A tryptophan on a strand of the target lies among nonpolar side chains from neighbouring loops and a helix, with acidic residues scattered around them. This is the site we study, on an Activator of Hsp90 ATPase homologue 1/2-like C-terminal domain-containing protein from Actinomycetes. The binder is a nanobody, numbered sequentially along its chain, as is the target. All structures and binding effects here come from computation, and none from laboratory measurement.

Target sequence: MAGQLRVHEDGRFAVRFERRLTHPAAKVWRALTETGLLREWFVDILDYDRSRLDFTPGAALRFAAEGMPDGEGTVVRCDPPRLLEYTWDGETLRWELHPDGAGCLLVFTNIVGDEDTAVAVKAGWAAGLDRLEDVLAADR

Starting nanobody: EVQLVESGGGLVQAGESLRLSCAASGSDDEFQLMGWYRQPPGKQREGVAAILIIAIRQYAESVKGRFAISKANAKNTVYLQMNSLRPEDTAVYYCKVYVGKVNYWGQGTQVTVSS

Computed backbone of the complex, before any changes:
């Protein structure tokens, strides 16, 4: 599913993805927040042993990758199992889970600083969300 | 097999600018990372700048505010704009891409900054 681009209220650009999942919000929430699950689908080049992905409100995040300076972020909001929002350097990632029968609707929004970046992230996040669905299907 | 074509190096005076480019071909998969590394004379290779598939840009502290990495949307081409160059920036600059769980490296391009 390709992302939908729109201008965000602060002049940045938002790319929005929606996925109707057959998994309960609580299960999906674990895949969004537990480092052990994130390493199976999230951003492939991260060193999950050196990264700090503890999603406590206000917490500092560290996005480590081999041979690169660490990326930094902050948890803006974490309302389990419905809303996770955090920054990664100059970008914002927002994950929403809306219960929908036995499953949920996942809404992911990536807010970036320019239109070229917004166009560039569409395919990458579409592929990332496909990997998320694979992890959810494999999880017992 | 991935092929990388680097260009844009050269000899410049301190304070001047250069733009490096690296065109990648030979993969149908999307690149998870495209980036620039450099090897100064007599030193180990070090990371300079990278752009991830999710468009996040990361920079070495020594180049923040002077260098900018960007990517052409449909061309699998990554650029490094190098402004306010210093003699300390003298190095062989290597393009790197990560795709299919493999790192691929370019042949390198020399950047020399004279005082």
């Amino acid at each position: 599913m390709a992302g939908q681009l729109r201008v965000h209220e602060d002049g940045r650009f938002a790319v929005r993805f929606e996925r109707r999942l057959t998994h309960p919000a609580a299960k999906v929430w674990r895949a969004l927040t537990e480092t052990g699950l994130l390493r199976e689908w999230f951003v492939d080049i991260l060193d999950y042993d050196r990264s700090r992905l503890d999603f406590t409100p206000g917490a500092a995040l560290r996005f480590a990758a081999e041979g690169m300076p660490d990326g930094e972020g902050t948890v803006v909001r974490c309302d389990p199992p419905r809303l996770l929002e955090y920054t990664w350097d100059g970008e914002t990632l927002r994950w929403e889970l809306h219960p929908d029968g036995a499953g949920c609707l996942l809404v992911f929004t990536n807010i970036v600083g320019d239109e070229d970046t917004a166009v560039a992230v569409k395919a990458g996040w579409a592929a990332g969300l496909d990997r998320l669905e694979d992890v959810l299907a494999a999880d017992r | 097999e991935v092929q990388l074509v680097e260009s844009g190096g050269g000899l410049v005076q301190a304070g001047e600018s250069l733009r490096l480019s690296c065109a990648a071909s030979g993969s149908d998969d999307e690149f998870q990372l495209m980036g620039w590394y450099r090897q100064p004379p007599g030193k180990q290779r070090e990371g300079v700048a990278a752009i991830l598939i999710i468009a996040i840009r990361q920079y070495a502290e020594s180049v923040k505010g002077r260098f900018a990495i960007s990517k052409a949307n449909a061309k699998n081409t990554v650029y490094l704009q190098m402004n306010s160059l210093r003699p300390e920036d003298t190095a062989v600059y290597y393009c790197k891409v990560y795709v299919g769980k493999v790192n691929y490296w370019g042949q390198g391009t020399q950047v020399t900054v004279s005082s």

The tryptophan is target Trp88. At the start, the binder's CDR2 loop covers it and reaches the helical stretch from Thr117 to Trp125, while CDR1 and CDR3 meet target Asp44 and Ile45. Each variant is built on the best design so far, and mutations always refer to the binder.

We begin in CDR2 with Ile53Tyr, Ala55Gly and Ile56Pro. Ile53 rests on target Gly124, Ala55 on Thr117 and Val121, and Ile56 on Trp88 and Glu91. Relative to the start, these mutations make the nanobody a better predicted binder, and all are carried forward. Tyr53 keeps Gly124, adds Ile45, and hydrogen bonds to Arg131 and to the side chain and backbone of Asp44. Pro56 lies against Trp88, Asp89 and Glu91, while Gly55 only grazes the target. Tyrosine's hydroxyl may suit this polar edge, and glycine and proline may favor a compact turn, but we cannot separate their contributions.

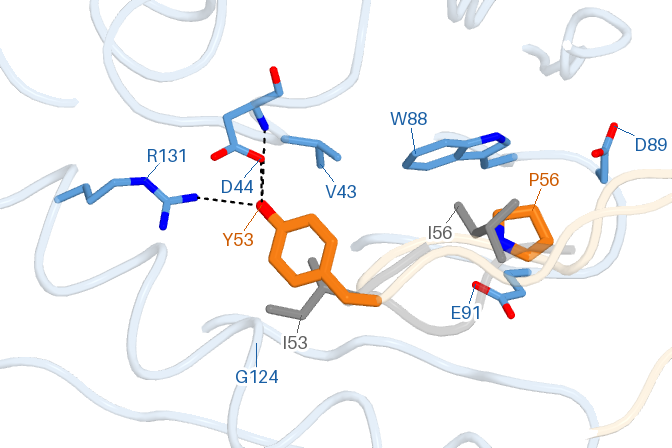
Ile53Tyr and Ile56Pro near target Asp44, Trp88, Glu91 and Arg131, with old side chains gray, new ones orange and target residues blue. These views use one predicted model apiece and draw its polar contacts as dashes; the text counts only contacts that most of the models share.

Consider Ile54Lys with Gly55Phe. Ile54 sits against target Val43, Gly124 and Trp125, and Gly55 brushes Trp88 and Glu91. As a result of this pair, a great deal of predicted affinity is lost, and we discard it. No reliable complex emerges, so there are no new contacts to read. A charge in a nonpolar patch could be costly, as could a ring where glycine leaves little room.

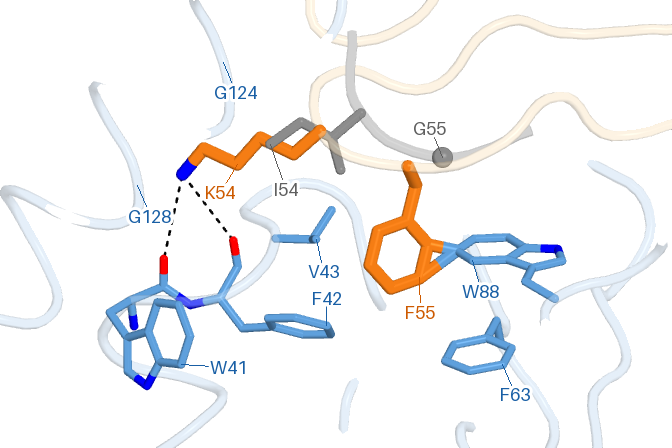
Ile54Lys and Gly55Phe, with target Val43, Trp88 and Gly124.

The next variant combines Gly55Leu, beside target Trp88, with Arg57Lys. Arg57, also in CDR2, forms a salt bridge with target Asp114 and a hydrogen bond to Thr117. When it comes to this pair, modelled binding gets much worse, and neither mutation is kept. Again the binder cannot be placed with confidence. Since lysine preserves the charge, suspicion leans toward bulk at position 55, though that is not isolated.

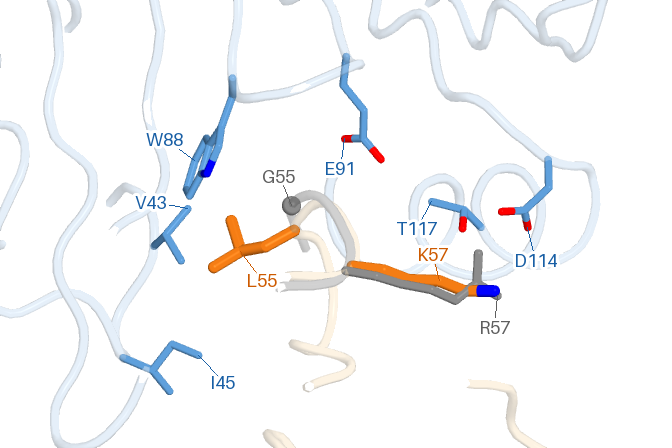
Gly55Leu and Arg57Lys, with target Trp88, Glu91, Asp114 and Thr117.

Now take Leu52Asp and Tyr53Asp in CDR2, with Tyr98Lys in CDR3. All three original residues touch target Ile45, and Tyr53 also bonds to Asp44 and Arg131. The mutations make predicted binding about the same, so the best design so far stands. The binder shifts, the new side chains only skim the target, and binder Leu33 leaves target Met68. The contacts do not explain why so much can be given up at so little cost.

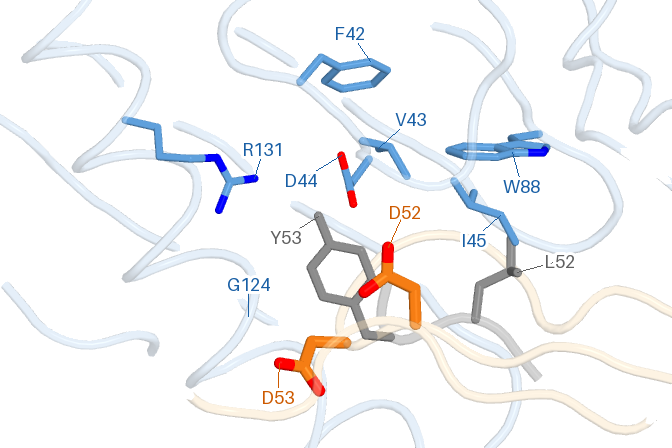
Leu52Asp and Tyr53Asp, with target Val43, Asp44, Ile45 and Arg131.

Gln58Asn shortens a CDR2 side chain that hydrogen bonds to the backbone of target Gly71. Basically, it pushes computed binding neither up nor down, and Gln58 stays. Asn58 rests against target Met68 instead, so perhaps one modest contact substitutes for another.

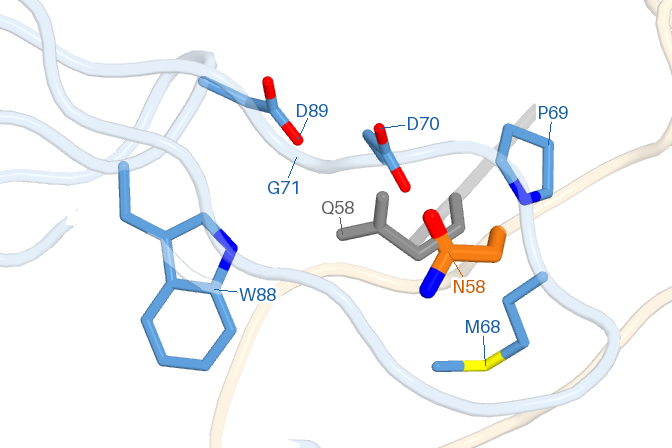
Gln58Asn, with target Met68, Pro69, Asp70 and Gly71.

Ile54Val and Pro56Leu alter the residues lying on target Val43, Gly124 and Trp125, and on Trp88, Asp89 and Glu91, respectively. What happens to predicted binding is that it goes down sharply, and the variant is dropped. No dependable arrangement is found. Notice that both replacements are nonpolar, which suggests that shape matters too: valine may underfill its place, or the loop may miss proline's constraint.

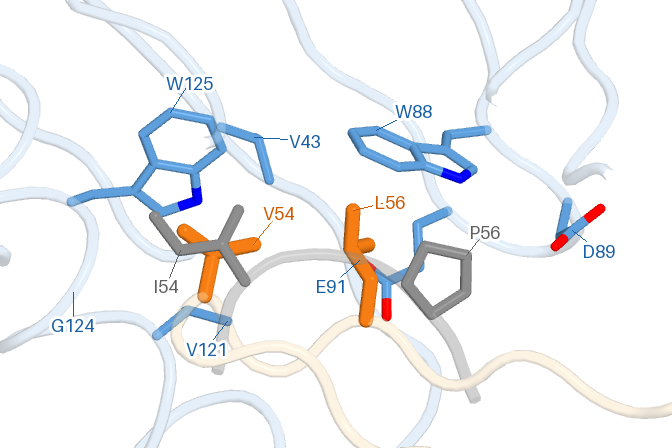
Ile54Val and Pro56Leu, with target Val43, Trp88, Glu91 and Trp125.

Next come Gly55Arg, Pro56Ser and Tyr59Leu, all in CDR2. Gly55 and Pro56 face target Trp88 and Glu91, and Tyr59 lightly touches Pro69. Relative to the best design so far, this variant is a far poorer predicted binder and is set aside. Its placement is uncertain. Arginine might seem a good partner for Glu91, but every large residue tried at 55 has accompanied a steep fall, plausibly from crowding or a distorted turn.

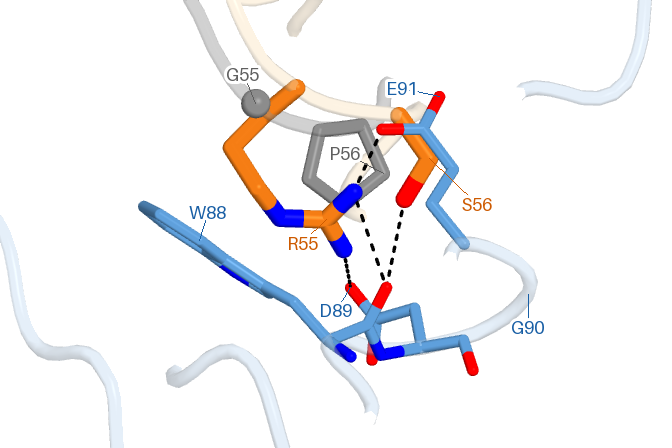
Gly55Arg and Pro56Ser, with target Trp88, Asp89, Gly90 and Glu91.

Another variant joins Leu33Tyr in CDR1 to Tyr53Ile and Pro56Lys. Leu33 contacts target Met68, Tyr53 bonds to Asp44 and Arg131, and Pro56 covers Trp88. As a result of these mutations, predicted affinity is lost, and we keep none of them. Without a trustworthy structure, the cause stays open. Isoleucine cannot make tyrosine's side-chain hydrogen bonds, but either accompanying mutation could be responsible.

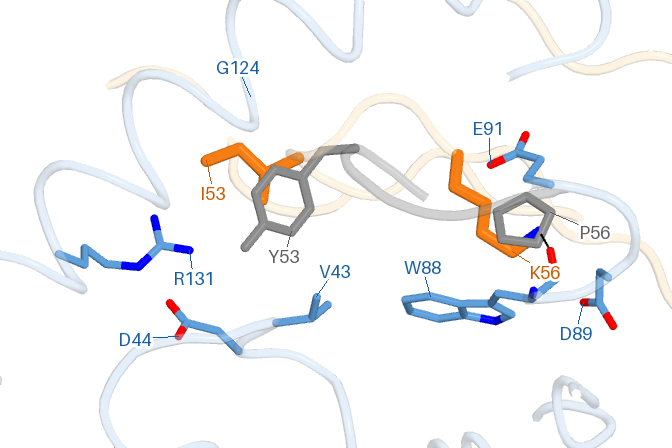
Tyr53Ile and Pro56Lys, with target Asp44, Trp88, Glu91 and Arg131.

Now combine Tyr53Asp, Pro56Ala and Arg57Lys, replacing the partners of target Asp44 and Arg131, of Trp88, and of Asp114 and Thr117. Here modelled binding gets worse, so the best design so far is unchanged. Asp53 merely skims the helix around target Gly124. Ala56 still touches Trp88 and makes a backbone hydrogen bond to Glu91, and Lys57 keeps the Asp114 salt bridge without the bond to Thr117. Because Asp53 also appeared in a variant that held level, we should hesitate to blame it alone.

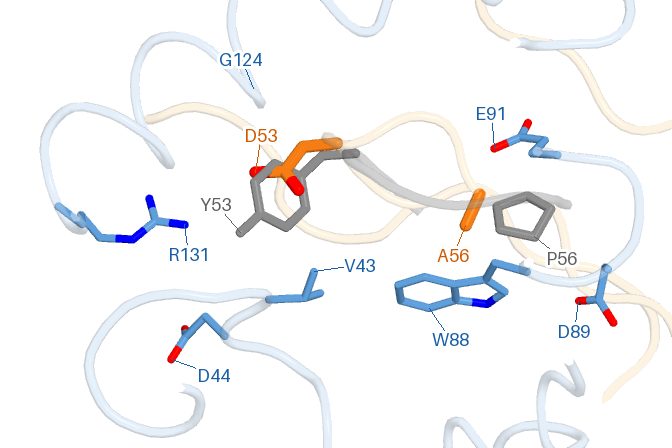
Tyr53Asp and Pro56Ala, with target Asp44, Trp88, Glu91 and Arg131.

Arg57Phe, on its own, replaces the side chain that pairs with target Asp114 and bonds to Thr117. It makes predicted binding stronger and is carried forward. Phe57 lies along target Asp116, Thr117 and Ala120. Elsewhere, binder Glu30 gains target Ala127 and Tyr98 gains Asp44, while Leu33 and Ala50 lose Met68 and Tyr37 loses Gly67. An exposed salt bridge competes with water, so covering the helix with a ring may be worth more in this setting.

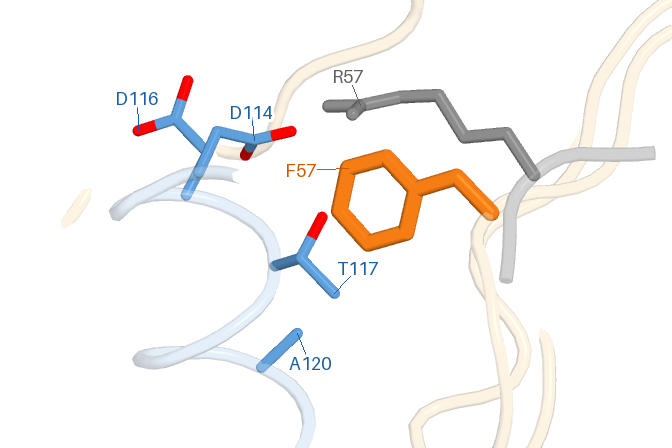
Arg57Phe, with target Asp114, Asp116, Thr117 and Ala120.

We next try Gln32Lys with Phe57Lys. Gln32, in CDR1, rests on target Asp44, and Phe57 on Asp116, Thr117 and Ala120. Basically, the pair pushes expected binding upward, and this becomes the best design so far. Lys32 forms a salt bridge with Asp44 and touches Ile45, although it approaches the like charge of Arg131. Lys57 pairs with Asp114. The binder shifts, returning its Leu33 to target Met68 and its Tyr37 to Gly67, now with a hydrogen bond. Positive charges plausibly suit these acidic borders, but neither mutation earns the credit alone, and Lys57 also appeared in two poorer variants.

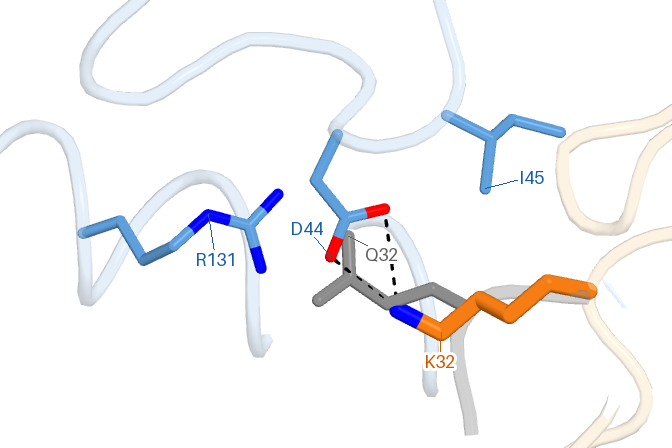
Gln32Lys, with target Asp44, Ile45 and Arg131.

Asp28Ile in CDR1 and Gly100Asn in CDR3 replace residues with no lasting target contact. What happens to computed binding is that it stays put, and they are not adopted. The new residues also stay clear of the target, which probably explains this. Binder Lys57 loses its salt bridge and framework Asn73 its hydrogen bonds to target Asp116, without evident cost.

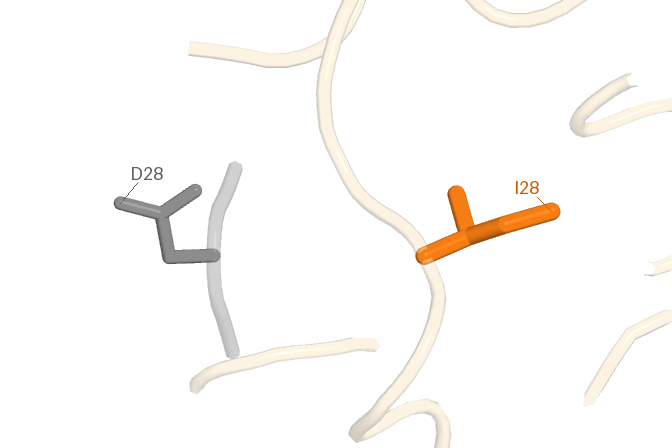
Asp28Ile, with the old binder laid onto the new pose and no target residue close enough to draw.

Asp29Ser changes another CDR1 residue without a steady partner. Relative to the best design so far, it gives an equivalent predicted binder, and Asp29 remains. Serine finds no partner either, and binder Asn73 slips off target Ala120. The charge here appears to matter little.

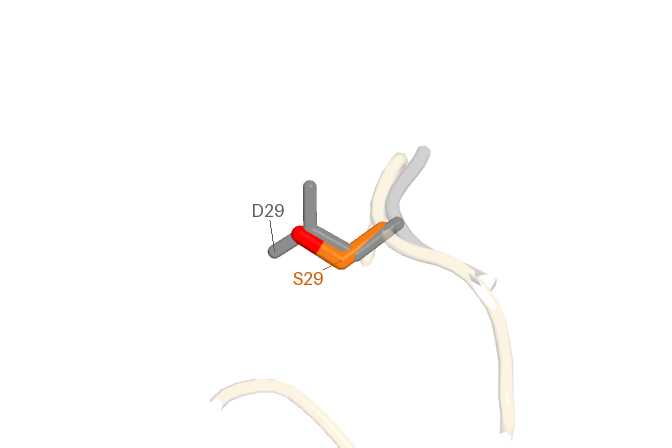
Asp29Ser, with no target residue close enough to draw.

Now put Asp29Ser together with Glu30Asp and Phe31Ile. Of these CDR1 residues, only Glu30 reaches the target, grazing Gly124. As a result of the three mutations, predicted affinity is lost, and they are discarded. None of the new residues holds a contact, and binder Asn73 loses Ala120 and a hydrogen bond to Asp116. Since Asp29Ser alone was neutral, positions 30 and 31 are the likelier cause. They may support the loop's shape, but the contacts do not settle it.

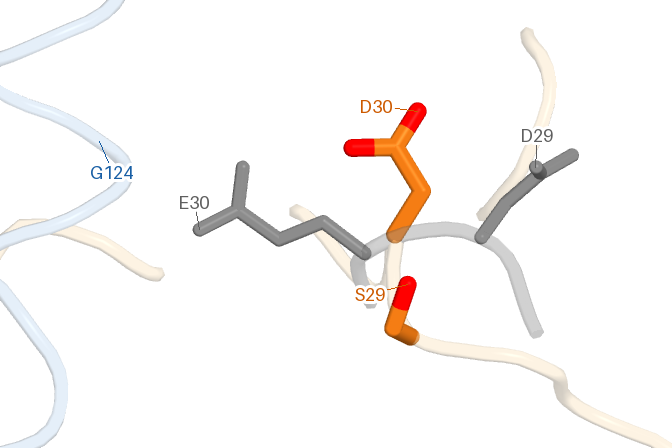
Glu30Asp and Asp29Ser, with target Gly124.

Asp28Ile also comes paired with Asn103Asp in CDR3, and neither original residue steadily touches the target. With this pair, modelled binding stays about where it was, so it is not kept. Both replacements remain out of contact, the likely reason. Binder Ile54 loses target Gly124, Lys57 its salt bridge, and Asn73 a bond to the Asp116 backbone, again with no clear penalty.

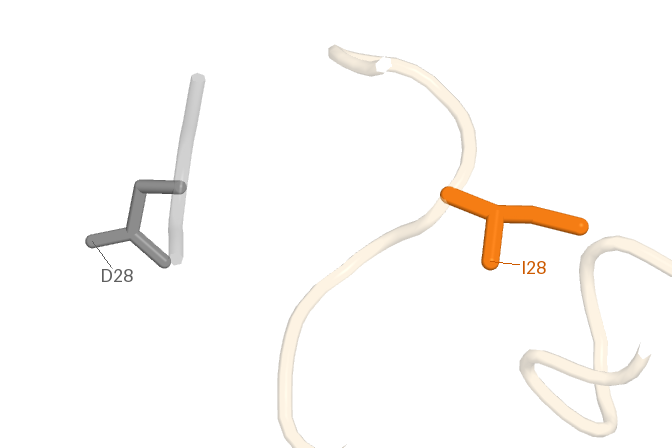
Asp28Ile, with the old binder overlaid on the new pose and no target residue near enough to show.

The best design overall carries Gln32Lys, Ile53Tyr, Ala55Gly, Ile56Pro and Arg57Lys. It is predicted to bind far better than the start, with moderate confidence in its interface.

Final nanobody: EVQLVESGGGLVQAGESLRLSCAASGSDDEFKLMGWYRQPPGKQREGVAAILYIGPKQYAESVKGRFAISKANAKNTVYLQMNSLRPEDTAVYYCKVYVGKVNYWGQGTQVTVSS

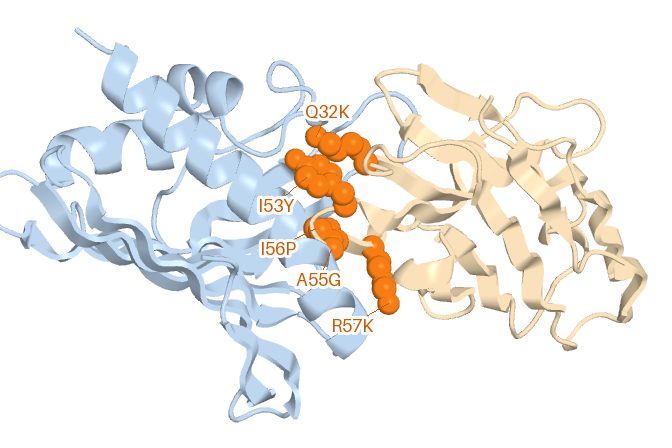
The whole final complex, with the target pale blue, the binder pale orange and side chains that differ from the start as orange spheres.

What, then, does this target want? The predictions favor a closely fitted CDR2: isoleucine at 54 against target Val43, Trp88 and Trp125, glycine at 55, and proline at 56 over Trp88 and Glu91. Tyrosine at 53 supplies packing and hydrogen bonds at target Asp44, though one variant held level without it. Binder Leu33, Ala50, Leu52 and Tyr98 add contact with target Met68 or Ile45.

At the acidic borders, the predictions favor lysines at 32 and 57 together, facing target Asp44 and Asp114. The latter salt bridge seems dispensable, and phenylalanine against the helix is another option at 57. They disfavor large side chains at 55, replacing Ile54 or Pro56, and altering Glu30 and Phe31 together, although all these warnings come from combined mutations. The changes tried at 28, 29, 100 and 103, off the interface, offer no predicted gain.